Student: Which surface does this minibinder cover on its target, a carrier domain-containing protein from Eubacteriales?
Target: MKDTSKIVLDIISNIVLKKKRKLVKPEAKLREDLGLDSIKMIAISAMLIESGIDVNSTDNNVDLSRIETIQDVIDIADEIVNKGK
Starting binder: SRLREDFEAFLELLKREVKPLNLSDEEARKLAEKHPNLIKRKFVVEVEDPARFKRAFERYARRVARKRGASGAIVIYVDENRVYIYIVLEPQ

Predicted complex (target, then binder):
């Protein structure tokens, strides 16, 4: 079972305001739907690293310009997990 | 989008301006309170689990801010449901 989606959704659910937790779905827009800002995006990165998904490795040239939705975060996390195999 | 630009700017600030913290949470809080005029950047974040947020962010900041010769430090503490994140200049 691929844990990437579950890891990302759990992390984002812990960061968003309580009233917005039901909006935490892969298609949700980080800024427009969930109200995330750059500090919360850094926290998402930090929590991904804590979970073993190293978004700041020198071998992972993550294109942060791609990030609009939770699915975008999941896709990046998937790429990192796949490269580490 | 503006989120991407803000994130990249903040990450660059961490890499250039701060060094790893060697302070306890209490020492960090007191430093930020004692020297408000040394605060270069201030962020306040409301989150569901502020202790987990702080722990993850602090670990990330230490990893990113491994350079030496930096003129400041990052200071993080929790108060109620908020996490306070300061980039402070070292006292001269």
């Amino acid at each position: 079972m691929k844990d990437t989606s579950k890891i990302v959704l759990d992390i984002i659910s812990n960061i968003v305001l309580k009233k917005k937790r039901k909006l935490v779905k892969p298609e949700a827009k980080l800024r427009e739907d969930l109200g995330l800002d750059s500090i919360k995006m850094i926290a998402i990165s930090a929590m991904l690293i804590e979970s073993g998904i190293d978004v700041n490795s020198t071998d992972n040239n993550v294109d942060l310009s791609r990030i609009e939705t939770i699915q975008d975060v999941i896709d990046i996390a998937d790429e990192i997990v796949n490269k580490g195999k | 989008s503006r989120l991407r630009e803000d994130f990249e700017a903040f990450l660059e600030l961490l890499k250039r301006e701060v060094k790893p913290l060697n302070l306890s949470d209490e020492e960090a809080r007191k430093l930020a309170e004692k020297h408000p005029n040394l605060i270069k950047r201030k962020f306040v974040v409301e989150v569901e689990d502020p202790a987990r947020f702080k722990r993850a962010f602090e670990r990330y900041a230490r990893r990113v801010a491994r350079k030496r010769g930096a003129s400041g430090a990052i200071v993080i503490y929790v108060d109620e449901n908020r996490v306070y994140i300061y980039i402070v200049l070292e006292p001269q």

Tutor: Mainly a helical patch, including target I39, I42, A46 and M47, with charged residues around it. All structures and binding outcomes here are computed, not measured. Each mutant is built on and compared with the incumbent, the best design so far.

Student: Binder F7, in the first helix, rests on target M41, I42 and L64; loop residue D49 grazes target N14. How does F7Y with D49N look for binding?

Tutor: Promising: predicted binding improves, and both substitutions stay. Y7 adds a hydrogen bond to target S45, while N49 bonds to N14 through backbone and side chain. Either could explain the gain.

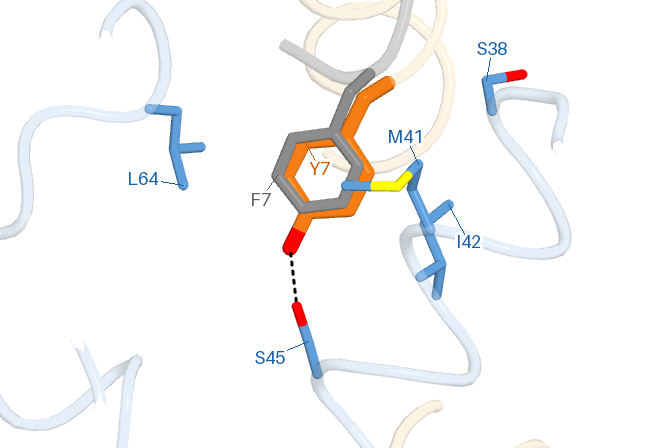
F7Y beside target M41, I42, S45 and L64, with the old side chain gray, the new orange and target residues blue. The close-ups each come from a single predicted structure, whose polar contacts are dashed; the discussion ignores those that don't recur across predictions.

Student: Binder Y60, in the third helix, touches target I42, A46 and I49 and hydrogen-bonds to N56. Does a Y7F, Y60S mutant hold on more tightly?

Tutor: Seemingly not; its predicted grip loosens. F7 loses the S45 bond, and little S60 hardly reaches A46 and I49, so both may cost something.

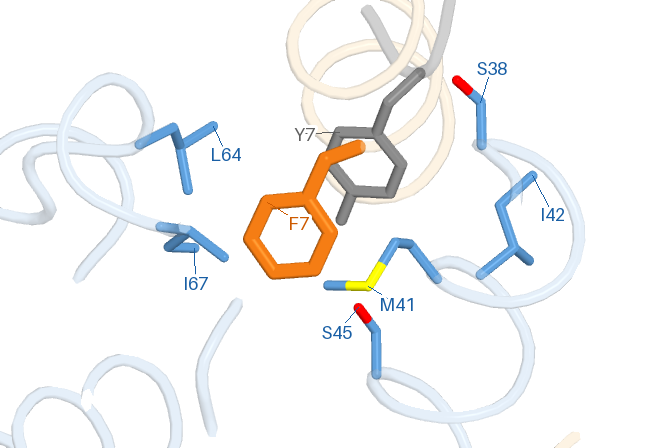
Y7F near target M41, I42 and S45.

Student: Binder F10, in the first helix, meets target I39 and I42. Does F10I improve affinity?

Tutor: Yes, predicted affinity improves, so it stays. I10 keeps both partners, and binder F57 now reaches I39. The smaller side chain may let its neighbors settle closer.

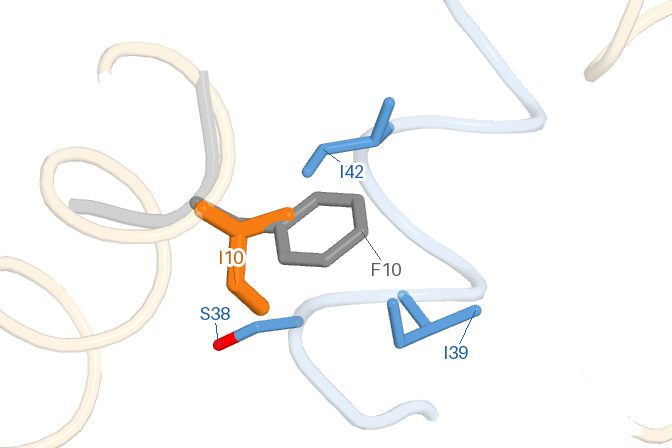
F10I with target I39 and I42.

Student: Binder loop residue L3 touches target R31, D37 and S38. What happens with L3M?

Tutor: Computed binding improves, and M3 joins the incumbent. Its contacts are unchanged, so they don't explain why.

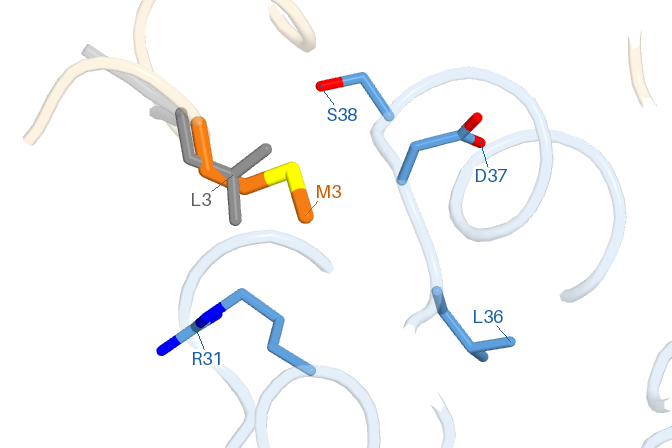
L3M near target R31, D37 and S38.

Student: Binder R52, in the third helix, forms salt bridges with target D10 and E50. Should I expect R52M to leave binding intact, or change it?

Tutor: Expect a large change for the worse. Methionine lies against target N14 and M47, but that apparently cannot replace charge pairing.

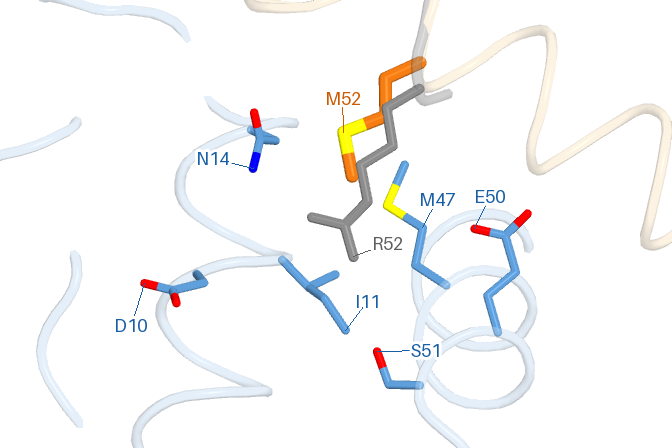
R52M among target D10, N14, M47 and E50.

Student: Binder N49 hydrogen-bonds to target N14. How does N49A look?

Tutor: Very poor; predicted binding deteriorates sharply, and no reliable bound arrangement emerges. Alanine lacks the side-chain amide, which probably anchors this loop.

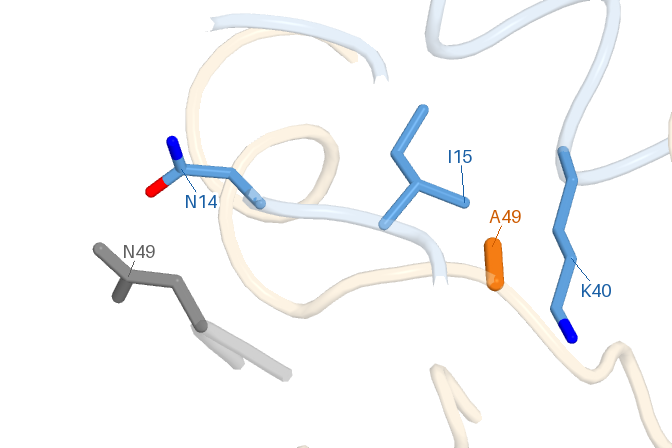
N49A, overlaid on the earlier design's pose, near target N14 and I15.

Student: Binder loop residue R4 sits near the similarly charged target R66, and F43, in the second strand, touches target I39. Does R4P with F43Y hold more tightly?

Tutor: Seemingly yes, in the prediction, and both carry forward. P4 rests against target R31, and Y43 still meets I39. Removing repulsion may help, though neither substitution is tested alone.

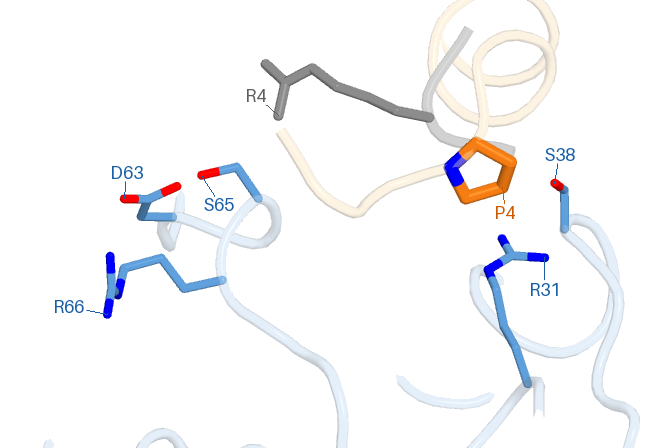
R4P near target R31 and R66.

Student: Back to binder R52, bridging target D10 and E50. Does R52F improve affinity?

Tutor: No, predicted affinity drops steeply. The ring only brushes target M47, and binder N49 loses its side-chain bond to N14. As with methionine, the missing positive charge is the likely cause.

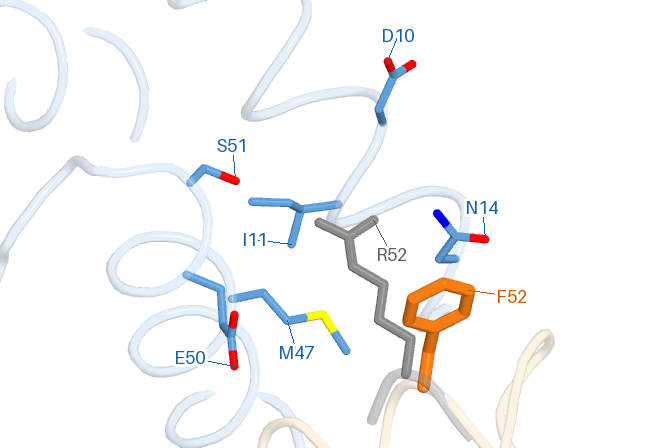
R52F among target D10, M47 and E50.

Student: Binder D6, in the first helix, hydrogen-bonds to target S38; V78, in the third strand, has no lasting target contact. What happens with D6E and V78A?

Tutor: Binding probably stays level in the model, so the incumbent stands. E6 touches S38 without the bond, suggesting that it is dispensable, and A78 remains out of contact.

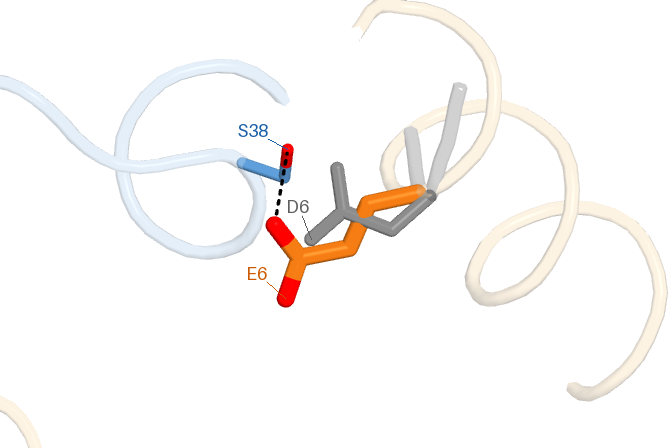
D6E beside target S38.

Student: In the third helix, binder R55 pairs with target E50, and R63 with target D54. Should I expect R55Y with R63Q to change binding?

Tutor: Expect it to stay intact; neither is adopted. Y55 leans on E50, and Q63 skims target I49. These salt bridges seem more expendable than those of R52.

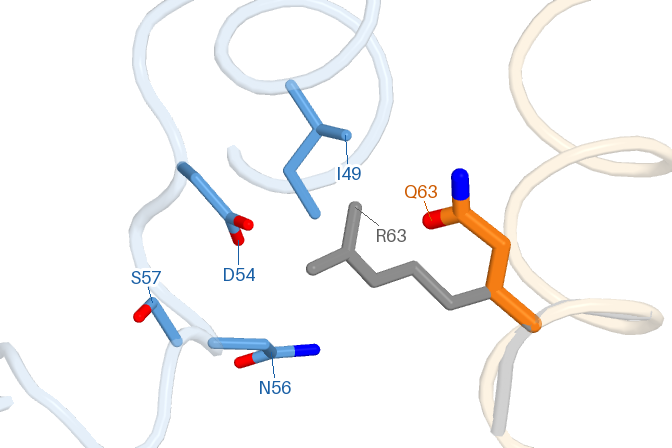
R63Q near target I49 and D54.

Student: In the binder's loops, R2 grazes target S65, I67 and E68, while E48 hydrogen-bonds to the backbone of target N14, I15 and K18. How does R2P with E48D look?

Tutor: Unremarkable, with predicted binding unchanged and the incumbent retained. P2 loses contact. D48 makes backbone bonds with target N14 and V16 and a salt bridge with R21, perhaps an even trade.

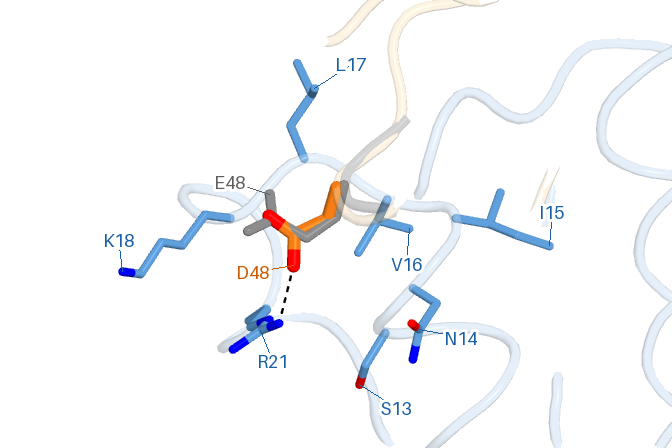
E48D near target N14, V16, K18 and R21.

Student: Binder Y7 now lies against target S38, M41 and I42. Does Y7W, together with R2T, hold more tightly?

Tutor: Seemingly not; the modelled grip loosens. T2 makes no stable contact. W7 keeps I42 but shifts toward target L64 and S65, and binder D6 loses its S38 bond. The larger ring may fit poorly, though it isn't isolated.

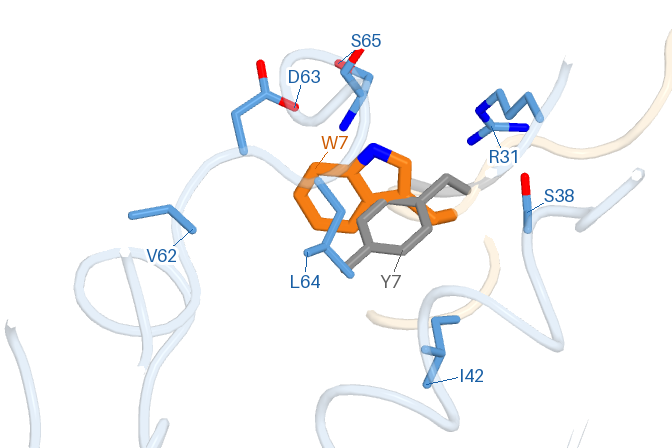
Y7W among target S38, I42, L64 and S65.

Student: Binder loop residue V47 touches target I15, and R55 still pairs with target E50. Does V47I with R55E improve affinity?

Tutor: No, predicted affinity drops. I47 adds contact with target K40, but E55 puts negative charge beside E50. Since uncharged tyrosine seems tolerated there, repulsion is a plausible cause.

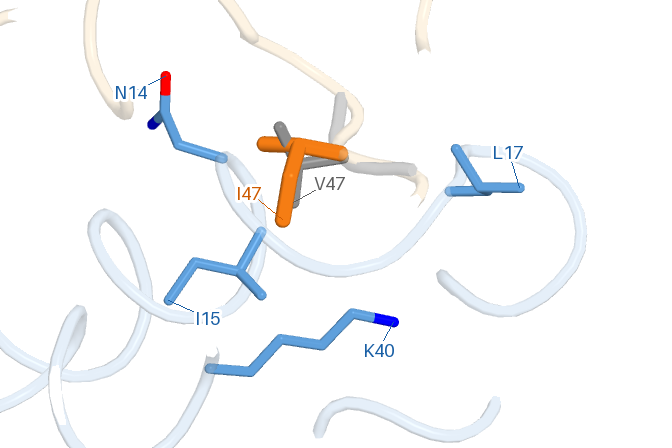
V47I near target I15 and K40.

Student: Binder L14, in the first helix, only just reaches target I42. What happens with L14A?

Tutor: Predicted binding deteriorates badly. A14 loses touch, and binder D6, Y7 and F53 each shed contact. Leucine may support the binder's own core, holding those residues in place.

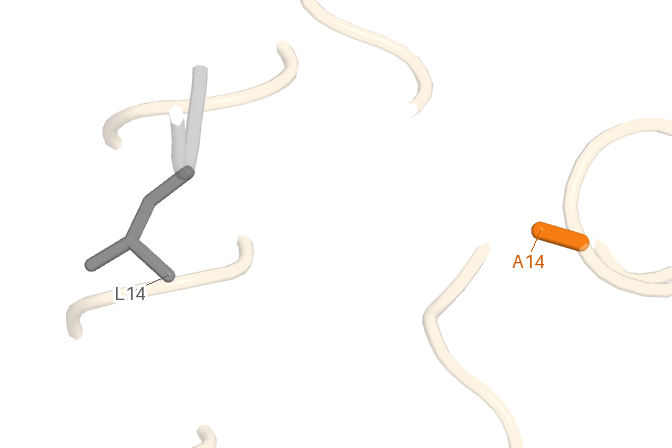
L14A, with the old binder overlaid on the new pose and no target residue near enough to draw.

Student: Binder P4 touches target R31, and N49 bonds to target N14. Should I expect P4R with N49D to change binding?

Tutor: Yes, expect it to be much worse. R4 scarcely meets target S65, and D49 keeps only the backbone bond to N14. That fits a need for asparagine's amide, which can donate hydrogen bonds, though R4 may share responsibility.

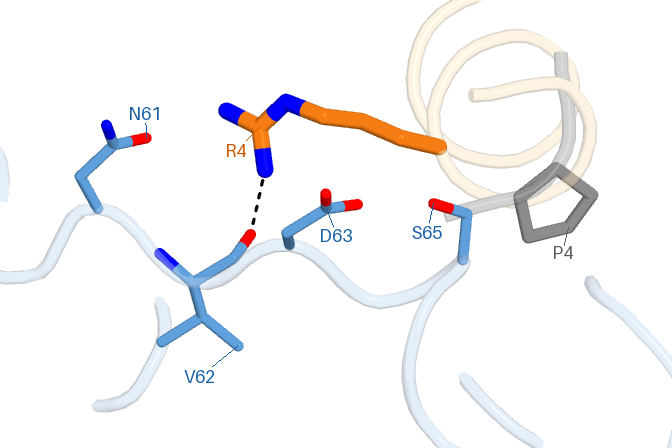
P4R near target D63 and S65, with the old binder overlaid on the new pose.

Student: Binder I10 meets target I39 and I42, and R63 pairs with target D54. How does I10F with R63D look?

Tutor: Poor; computed binding deteriorates. F10 keeps the same partners but undoes an earlier gain. D63 loses contact, and its charge may be unwelcome near D54.

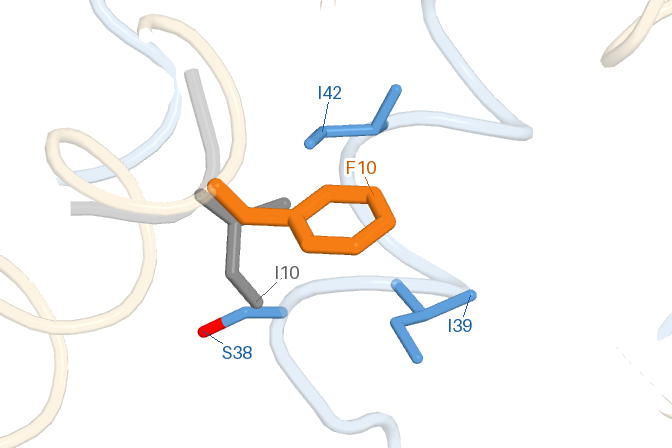
I10F with target I39 and I42.

Student: Binder A56, in the third helix, sits against target A46 and M47. Does A56P, combined with I10M, hold more tightly?

Tutor: Seemingly not; predicted binding is far weaker, with no dependable pose. Proline cannot donate a backbone hydrogen bond and may distort the helix, but M10 could contribute too.

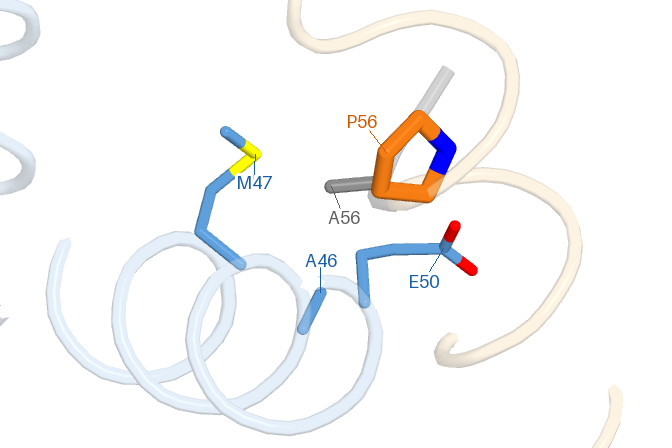
A56P near target A46, M47 and E50.

Student: Which design is best overall?

Tutor: The one carrying L3M, R4P, F7Y, F10I, F43Y and D49N. It is predicted to bind far better than the start, with a confidently modelled interface.
Final binder: SRMPEDYEAILELLKREVKPLNLSDEEARKLAEKHPNLIKRKYVVEVENPARFKRAFERYARRVARKRGASGAIVIYVDENRVYIYIVLEPQ

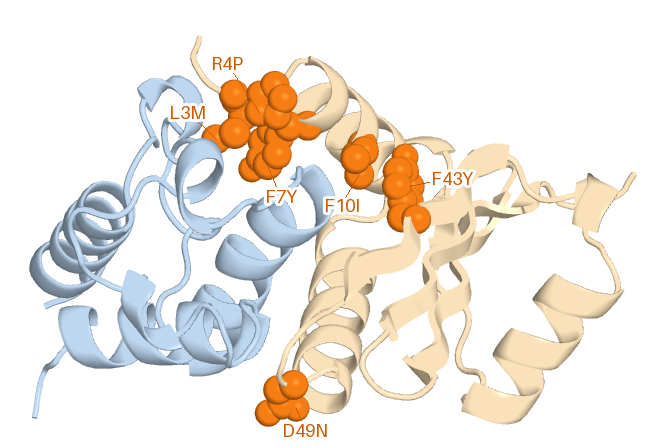
The final complex, with the target pale blue, the binder pale orange and side chains that differ from the start as orange spheres.

Student: So what does this target want from a binder?

Tutor: The predictions favor a hydrophobic center over target I39, I42, A43, A46 and M47, supplied by binder Y7, I10, Y43, F53, A56, F57 and Y60, with L14 probably supporting it. Isoleucine suits position 10 better than phenylalanine, and methionine suits position 3 better than leucine. Around that center, they favor asparagine at 49 to bond with target N14, and arginine at 52 to pair with target D10 and E50.

They argue against hydrophobic replacements at 52 and alanine at 14 or 49. Less certainly, because these come in pairs, they disfavor aspartate at 49, acids at 55 or 63, arginine at 4, tryptophan at 7, serine at 60 and proline at 56.